The target was a bacterial SnoaL-like domain-containing protein.

Target sequence: MTDTSPKAVVLRAMNLFDGSRAGTDRYLGMFAESAVWEFAPTAESPRWSRVEGKEAARALYYRVYDQRHGVSSTVHEVVAEGDSVVVAYTYSGTVSADVPGFPAGSRRNFECVNLYKVRDGLIVRCVQYTGSPVLAEPAEKGLP

Starting nanobody, numbered sequentially rather than by an antibody scheme: EVQLVESGGGLVQAGGSLRLSCVASGISIDGASMAWYRQPPGNERDWVATIRGGGTEYADSVKGRFTVSRDNAKNTLYLQMNSLEPEDTATYYCWDGFWDIWGQGTLVTVSS

Predicted complex (target, then binder):
């Protein structure tokens, strides 16, 4: 019996995502067609970003993650109440070229929090808060 | 679609000037950390200039000659290149530091 509680739906989605196009498609399979993604401001992107619908989200995810390697996420905490699920996690990935503070081939960790809304067994909204990147140990999963 | 598209490259004589453009779509560059890189023929990609939060930073080799700027209304990053020398010959790439997205590049050739 597949658990369809909001918490179970979100944890299943988190486990499907691996940065590949196929992983992206499986992840997006957990979302409603009209789902909305919102990305909170960061020092690097100082305005809210909004993506409406799975097709737009797929295009964004493909573009972003095609240029990253060794993508992984480590979940630290999950809190659920009603149709809302909050996940705190570390996202890790390898940079493809030298950038200030991060030589090519280094791994960067981002401390993230996502707020998900789930209705009828599907995610209808994802709000992502992303911390500034920090250097991680090469080729290892985990926190810095 | 999320993408960065560079333009404005071409052939120019030493001492000349060019302005490169990088048009972003699907993402806002307002206040974002954006950078220019260049790859000389047969060499690795080198950092040129960064713009973020109203501040700029330049590689020593281009300081005083190149200026990075942006037009938020056009969602476009610029690189003004003055006093060009043959060693500036390279493919120039736009990079978004938040999304880690590169453009396709635009070729600049500086003849002596």
């Amino acid at each position: 019996m597949t658990d369809t509680s909001p918490k179970a739906v979100v944890l299943r989605a988190m486990n499907l995502f691996d940065g590949s196009r196929a992983g992206t498609d499986r992840y997006l399979g957990m979302f409603a067609e009209s789902a909305v993604w919102e990305f909170a401001p960061t020092a690097e992107s100082p305005r809210w970003s909004r993506v409406e619908g799975k097709e737009a989200a797929r295009a964004l995810y493909y573009r972003v993650y095609d240029q990253r390697h060794g993508v992984s996420s480590t979940v630290h905490e999950v809190v659920a109440e009603g149709d809302s699920v909050v996940v705190a996690y570390t996202y890790s990935g390898t940079v493809s070229a030298d950038v200030p503070g991060f030589p090519a081939g280094s791994r960067r960790n981002f401390e993230c929090v996502n707020l998900y809304k789930v209705r009828d067994g599907l995610i209808v909204r994802c709000v992502q808060y992303t911390g500034s990147p920090v250097l991680a140990e090469p080729a290892e999963k985990g926190l810095p | 679609e999320v993408q960065l598209v560079e333009s404005g490259g071409g052939l120019v004589q030493a001492g000349g000037s060019l302005r490169l453009s990088c048009v972003a779509s699907g993402i806002s560059i307002d206040g974002a950390s954006m950078a220019w890189y260049r790859q000389p023929p047969g060499n690795e990609r080198d950092w040129v200039a960064t713009i973020r939060g109203g501040g700029t930073e330049y590689a020593d080799s281009v300081k005083g000659r190149f200026t990075v700027s942006r037009d938020n209304a056009k969602n476009t990053l610029y690189l003004q290149m003055n006093s060009l020398e043959p060693e500036d010959t390279a493919t120039y790439y736009c990079w978004d530091g938040f999304w880690d997205i590169w453009g396709q590049g635009t070729l600049v050739t500086v003849s002596s």

All structures and binding effects described here were computed, not measured.

The first candidate, D100E, was predicted to be a much stronger binder than the starting nanobody. In CDR3, D100 had formed salt bridges with target R68 and R108. Glutamate kept these and also packed against target V99, although binder I101 lost touch with target V64. The extra methylene probably let the carboxylate reach the arginines more comfortably while laying some hydrocarbon against the valine. This variant became the working design.

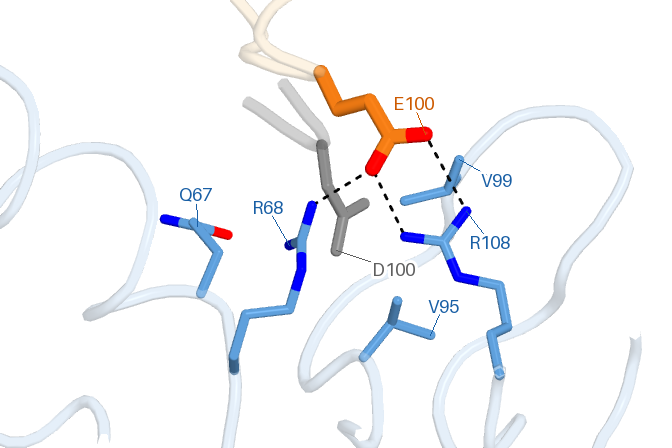
D100E with the old side chain in gray, the new one in orange, and target Q67, R68, V95, V99 and R108 in blue. Only one of the repeated predictions is pictured each time, with dashes for its possible hydrogen bonds; the text goes by what most predictions agree on, which may be fewer bonds.

The model indicated that A32S left the interface about as strong as before. This CDR1 alanine only grazed target E44 and S45, and serine did the same, its hydroxyl finding no steady partner. The working design kept alanine.

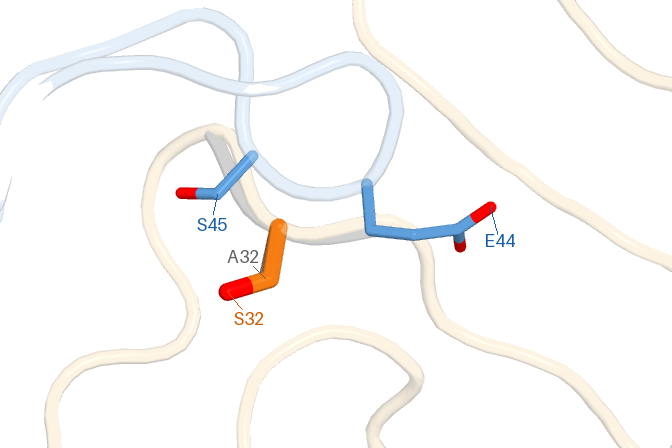
A32S beside target E44 and S45.

For S28T, the model expected binding to hold. Neither serine nor threonine at this CDR1 position made a lasting contact with the target, so the added methyl group had little to act on. The mutation was not kept.

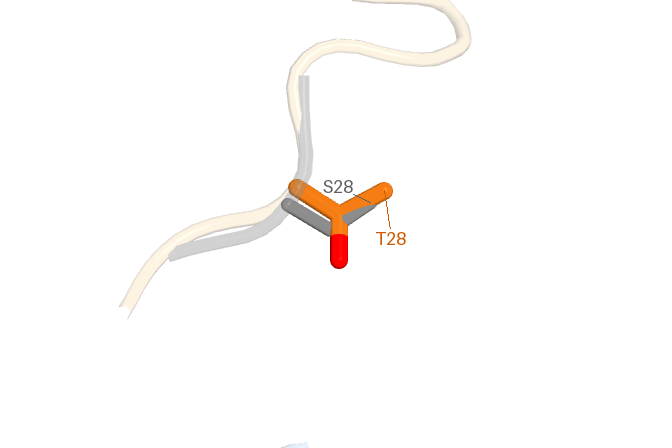
S28T, with no target residue close enough to be drawn.

In the presence of D30E+E100T+I101E, predicted binding appeared greatly diminished. In the working design, CDR1 residue D30 paired with target R47, E100 paired with target R68 and R108, and CDR3 residue I101 packed against target R63. The variant could not be placed on the target with confidence, so its contacts were unknown. Removing the charge at position 100 was a plausible cause, but its effect could not be separated from the other changes. All were discarded.

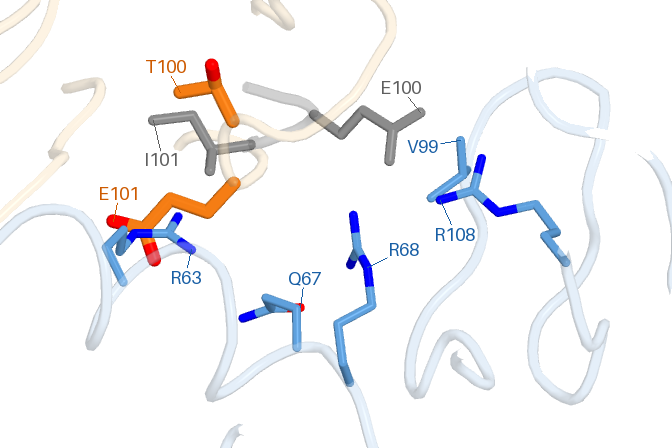
E100T and I101E, with the variant laid onto the earlier design's pose, near target R63, Q67, R68, V99 and R108.

Benchmarked against the working design, I101Y ranked far lower for predicted binding. Tyrosine still packed on target R63, as isoleucine had, and even added a hydrogen bond to it. Elsewhere, however, binder framework residue V2 came away from target A59 and R63, and binder W99 from target V64. The bulky ring may have pushed its neighbours off this target helix, costing more than the hydrogen bond returned. Isoleucine stayed.

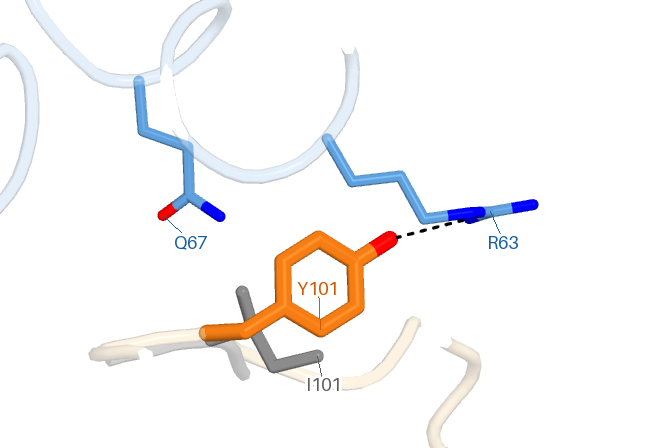
I101Y beside target R63 and Q67.

As a variant of the working design, S33R was a stronger binder in the prediction. CDR1 residue S33 had packed against target E44 and hydrogen-bonded to it, both backbone to backbone and through a further bond. Arginine preserved the packing and the backbone pairing and replaced that further bond with a salt bridge. A positive charge beside a loop glutamate already held by its backbone was the likely source of the gain. S33R was carried forward.

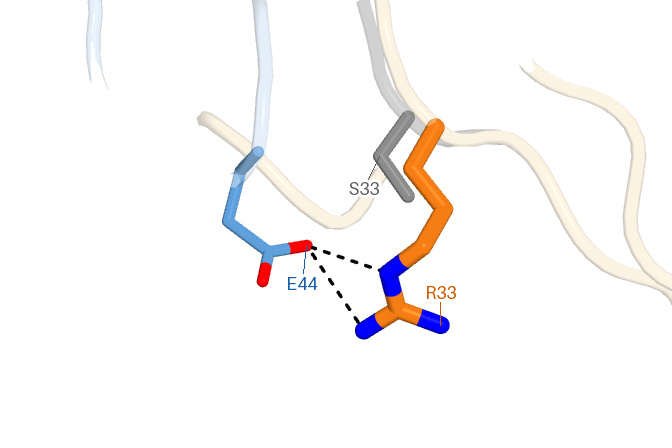
S33R beside target E44.

According to the model, W95V+F98H+I101Y severely weakened the interface. All of these sat in CDR3, where W95 had rested on target V99 and P100, F98 on target F39, T42, E44 and S45, and I101 on target R63. No reliable binding pose emerged. Since I101Y had been very damaging alone, the result said little about valine at 95 or histidine at 98. The working design was unchanged.

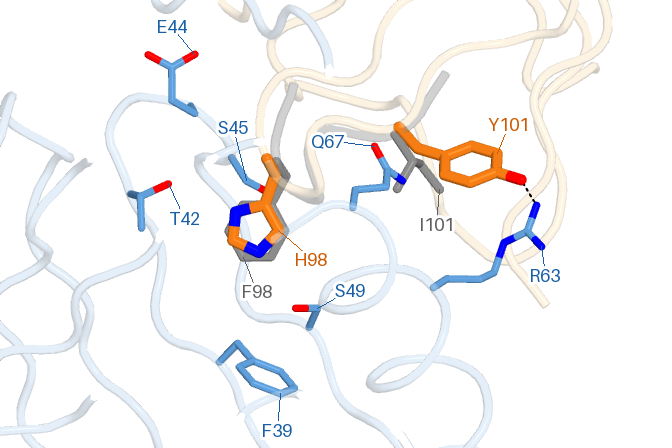
F98H and I101Y near target F39, T42, E44, S45, S49, R63 and Q67.

With A32S, now tried alongside R33, binding was again expected to stay level. Serine, like alanine, merely brushed target E44 and S45, so the neighbouring arginine had not given the hydroxyl a role. This candidate was set aside.

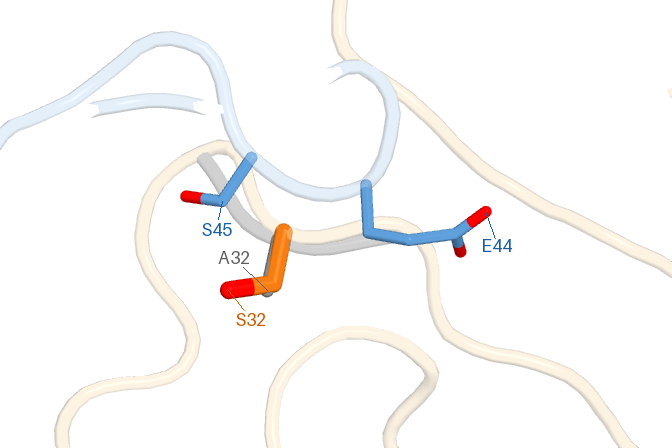
A32S next to target E44 and S45.

With G31K present, binding appeared unaffected in the model. The CDR1 glycine had skimmed the target loop from E44 to R47, whereas lysine packed against target P46. It formed no salt bridge, and a flexible chain resting on a proline apparently added little. The working design retained glycine.

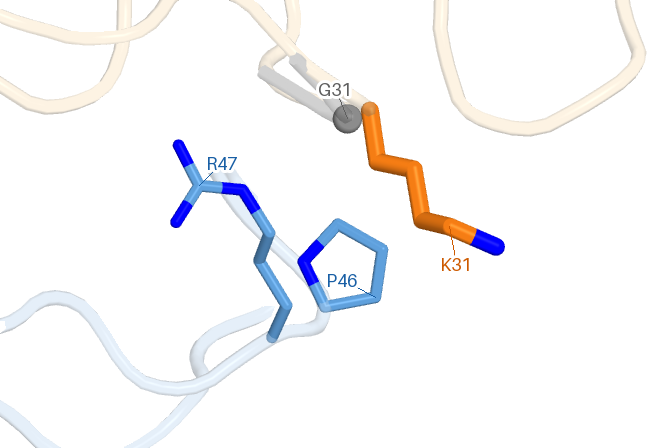
G31K beside target P46 and R47.

Compared with the R33-containing working design, S28T ranked about equally for predicted binding. Once more, neither side chain engaged the target consistently, and serine remained.

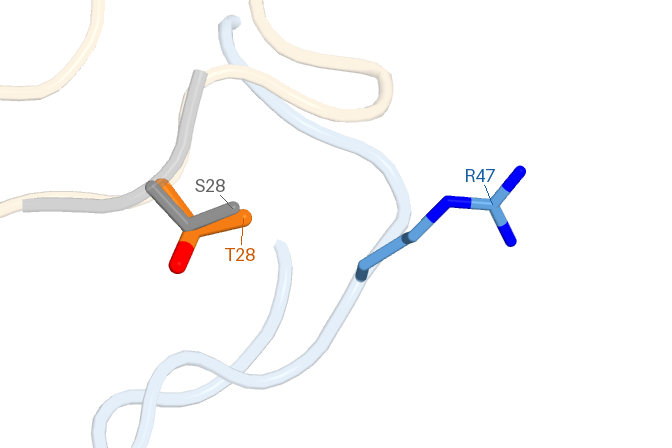
S28T near target R47.

The G97E candidate was modelled as a weaker binder than the working design. This CDR3 glycine had made only glancing contact with target E44. Glutamate packed against E44, but in doing so brought like charges together. Binder R33 lost its salt bridge to E44, and binder F98 lost its packing on target F39. Repulsion and crowding where there had been no side chain probably accounted for the decline, and the mutation was dropped.

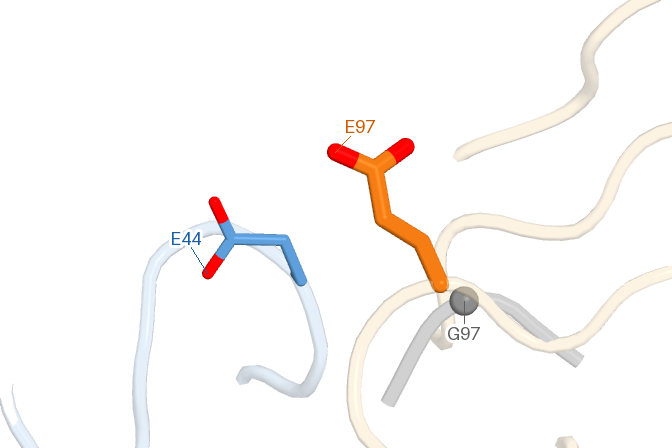
G97E beside target E44.

The model suggested that A32Y+R52G+W99M weakened the interface drastically. A32 had been marginal to target E44 and S45, as had CDR2 residue R52 to target A43, but CDR3 residue W99 had packed against target F39, L60 and V64. The variant yielded no trustworthy pose. Losing the broad indole from that hydrophobic patch was the obvious suspect, although a tyrosine at 32 or a glycine at 52 could also have disturbed the binder's loops. None was retained.

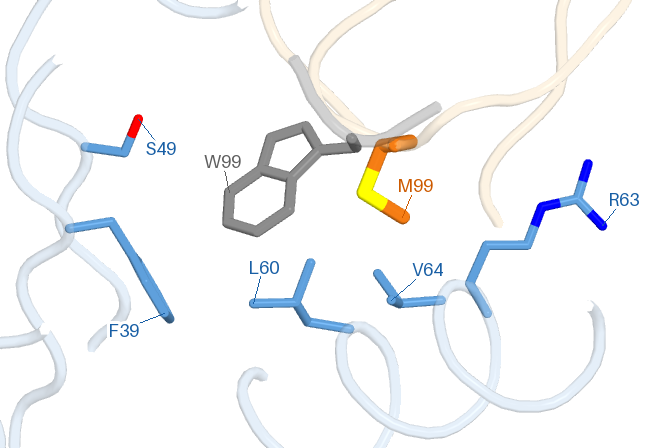
W99M among target F39, S49, L60, R63 and V64.

For G31K+A32S+F98Q, the model expected binding to rise. F98 had packed on target F39, T42, E44 and S45. Glutamine kept only the packing on S45, but hydrogen-bonded to target S45, R47 and S49. Where glycine and alanine had hardly engaged, K31 now packed on target P46 and R47, and S32 hydrogen-bonded to target S45 and R47. Binder S28 gained a backbone hydrogen bond to R47, while binder D30 lost its salt bridge to it.

This stretch of the target is largely polar, and it seemed better served by a hydrogen-bond network than by a phenyl ring. G31K and A32S had each been neutral alone, which pointed to F98Q or to cooperation among the mutations, but F98Q was never tested by itself. The whole set entered the working design.

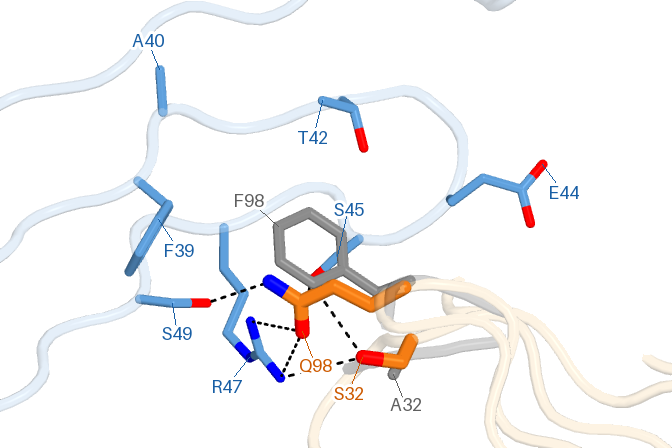
F98Q and A32S among target F39, A40, T42, E44, S45, R47 and S49.

In the presence of S32T, predicted binding appeared essentially unchanged. Threonine preserved serine's hydrogen bonds to target S45 and R47 and added packing on S45. The shared hydroxyl seemed to be the useful feature, with the methyl simply tolerated. Serine was kept.

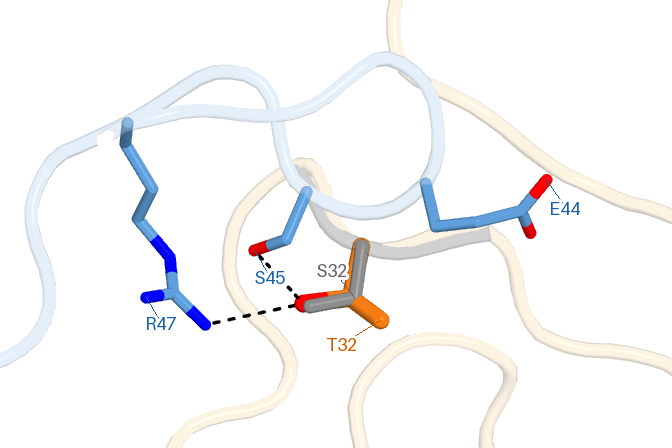
S32T beside target E44, S45 and R47.

Set against the working design, the E100L variant ranked much lower for predicted binding. Leucine gave up the salt bridges to target R68 and R108 and the contact with target V99, packing on target F110 instead. The surrounding interface shifted too. Binder Y37 gained a hydrogen bond to the backbone of target D98, binder R45 packed on target A97, and the backbone of binder W99 bonded to target R68. Meanwhile binder V2 left target A59, and binder Y37 and W95 left target P100. The new contacts evidently did not compensate, which suggested that the arginines needed an acidic partner. E100 stayed.

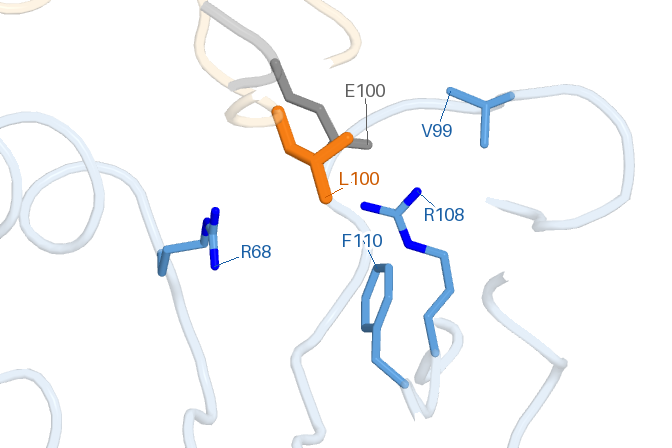
E100L among target R68, V99, R108 and F110.

The D30E variant was predicted to be about as effective a binder as the working design. By now D30 hydrogen-bonded to target R47 through its backbone and packed against it. Glutamate kept the bond and lost the packing, without restoring the earlier salt bridge. A main-chain interaction would be fairly indifferent to side-chain length, which may explain the tolerance. Aspartate remained.

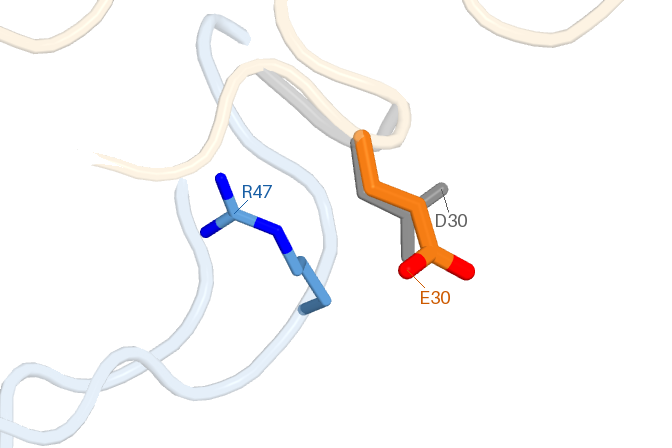
D30E beside target R47.

In the model, I101V weakened the interface. Valine packed on target R63 just as isoleucine had, so the contacts alone did not explain the loss. Taken with the tyrosine result, it suggested a close fit that suited isoleucine better than a smaller or a bulkier side chain. The mutation was not adopted.

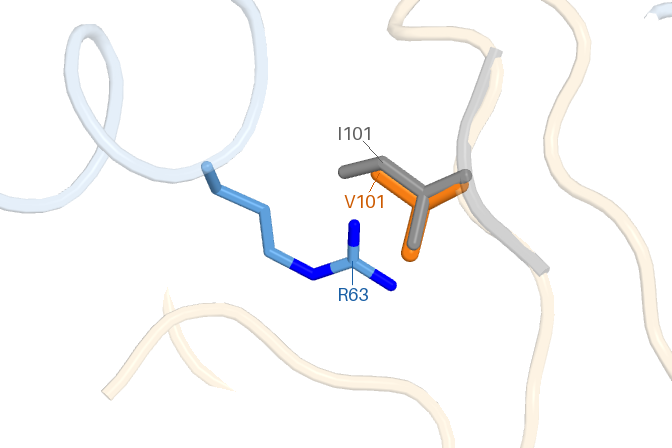
I101V beside target R63.

The best design overall therefore carried G31K+A32S+S33R+F98Q+D100E. It was predicted to bind far better than the starting nanobody, with a confidently modelled interface.

Final sequence: EVQLVESGGGLVQAGGSLRLSCVASGISIDKSRMAWYRQPPGNERDWVATIRGGGTEYADSVKGRFTVSRDNAKNTLYLQMNSLEPEDTATYYCWDGQWEIWGQGTLVTVSS

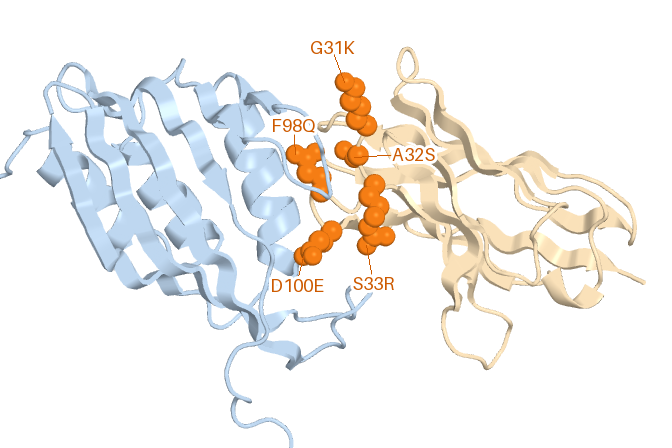
The final complex, with the target in pale blue, the binder in pale orange and the side chains that differ from the start as orange spheres.

For this target, the predictions favored an acid at binder position 100, facing target R68 and R108, with glutamate well ahead of aspartate and leucine. They also favored arginine at binder position 33, opposite target E44. Along target S45 to S49, they favored the combination of glutamine at binder position 98, a small hydroxyl-bearing residue at 32 and lysine at 31. Binder positions 28 and 30 contributed backbone hydrogen bonds to target R47 and had tolerated conservative changes when these were tried.

Around these polar contacts, the best model retained hydrophobic packing: binder W99 on target F39, L60 and V64, binder I101 and V2 against the helix bearing target R63, and binder Y37, W95 and W102 on target P100. Of these positions only 101 was varied alone, and there isoleucine was preferred. The predictions argued against removing the charge at binder position 100, placing an acid at 97 beside target E44, and either enlarging 101 to tyrosine or trimming it to valine.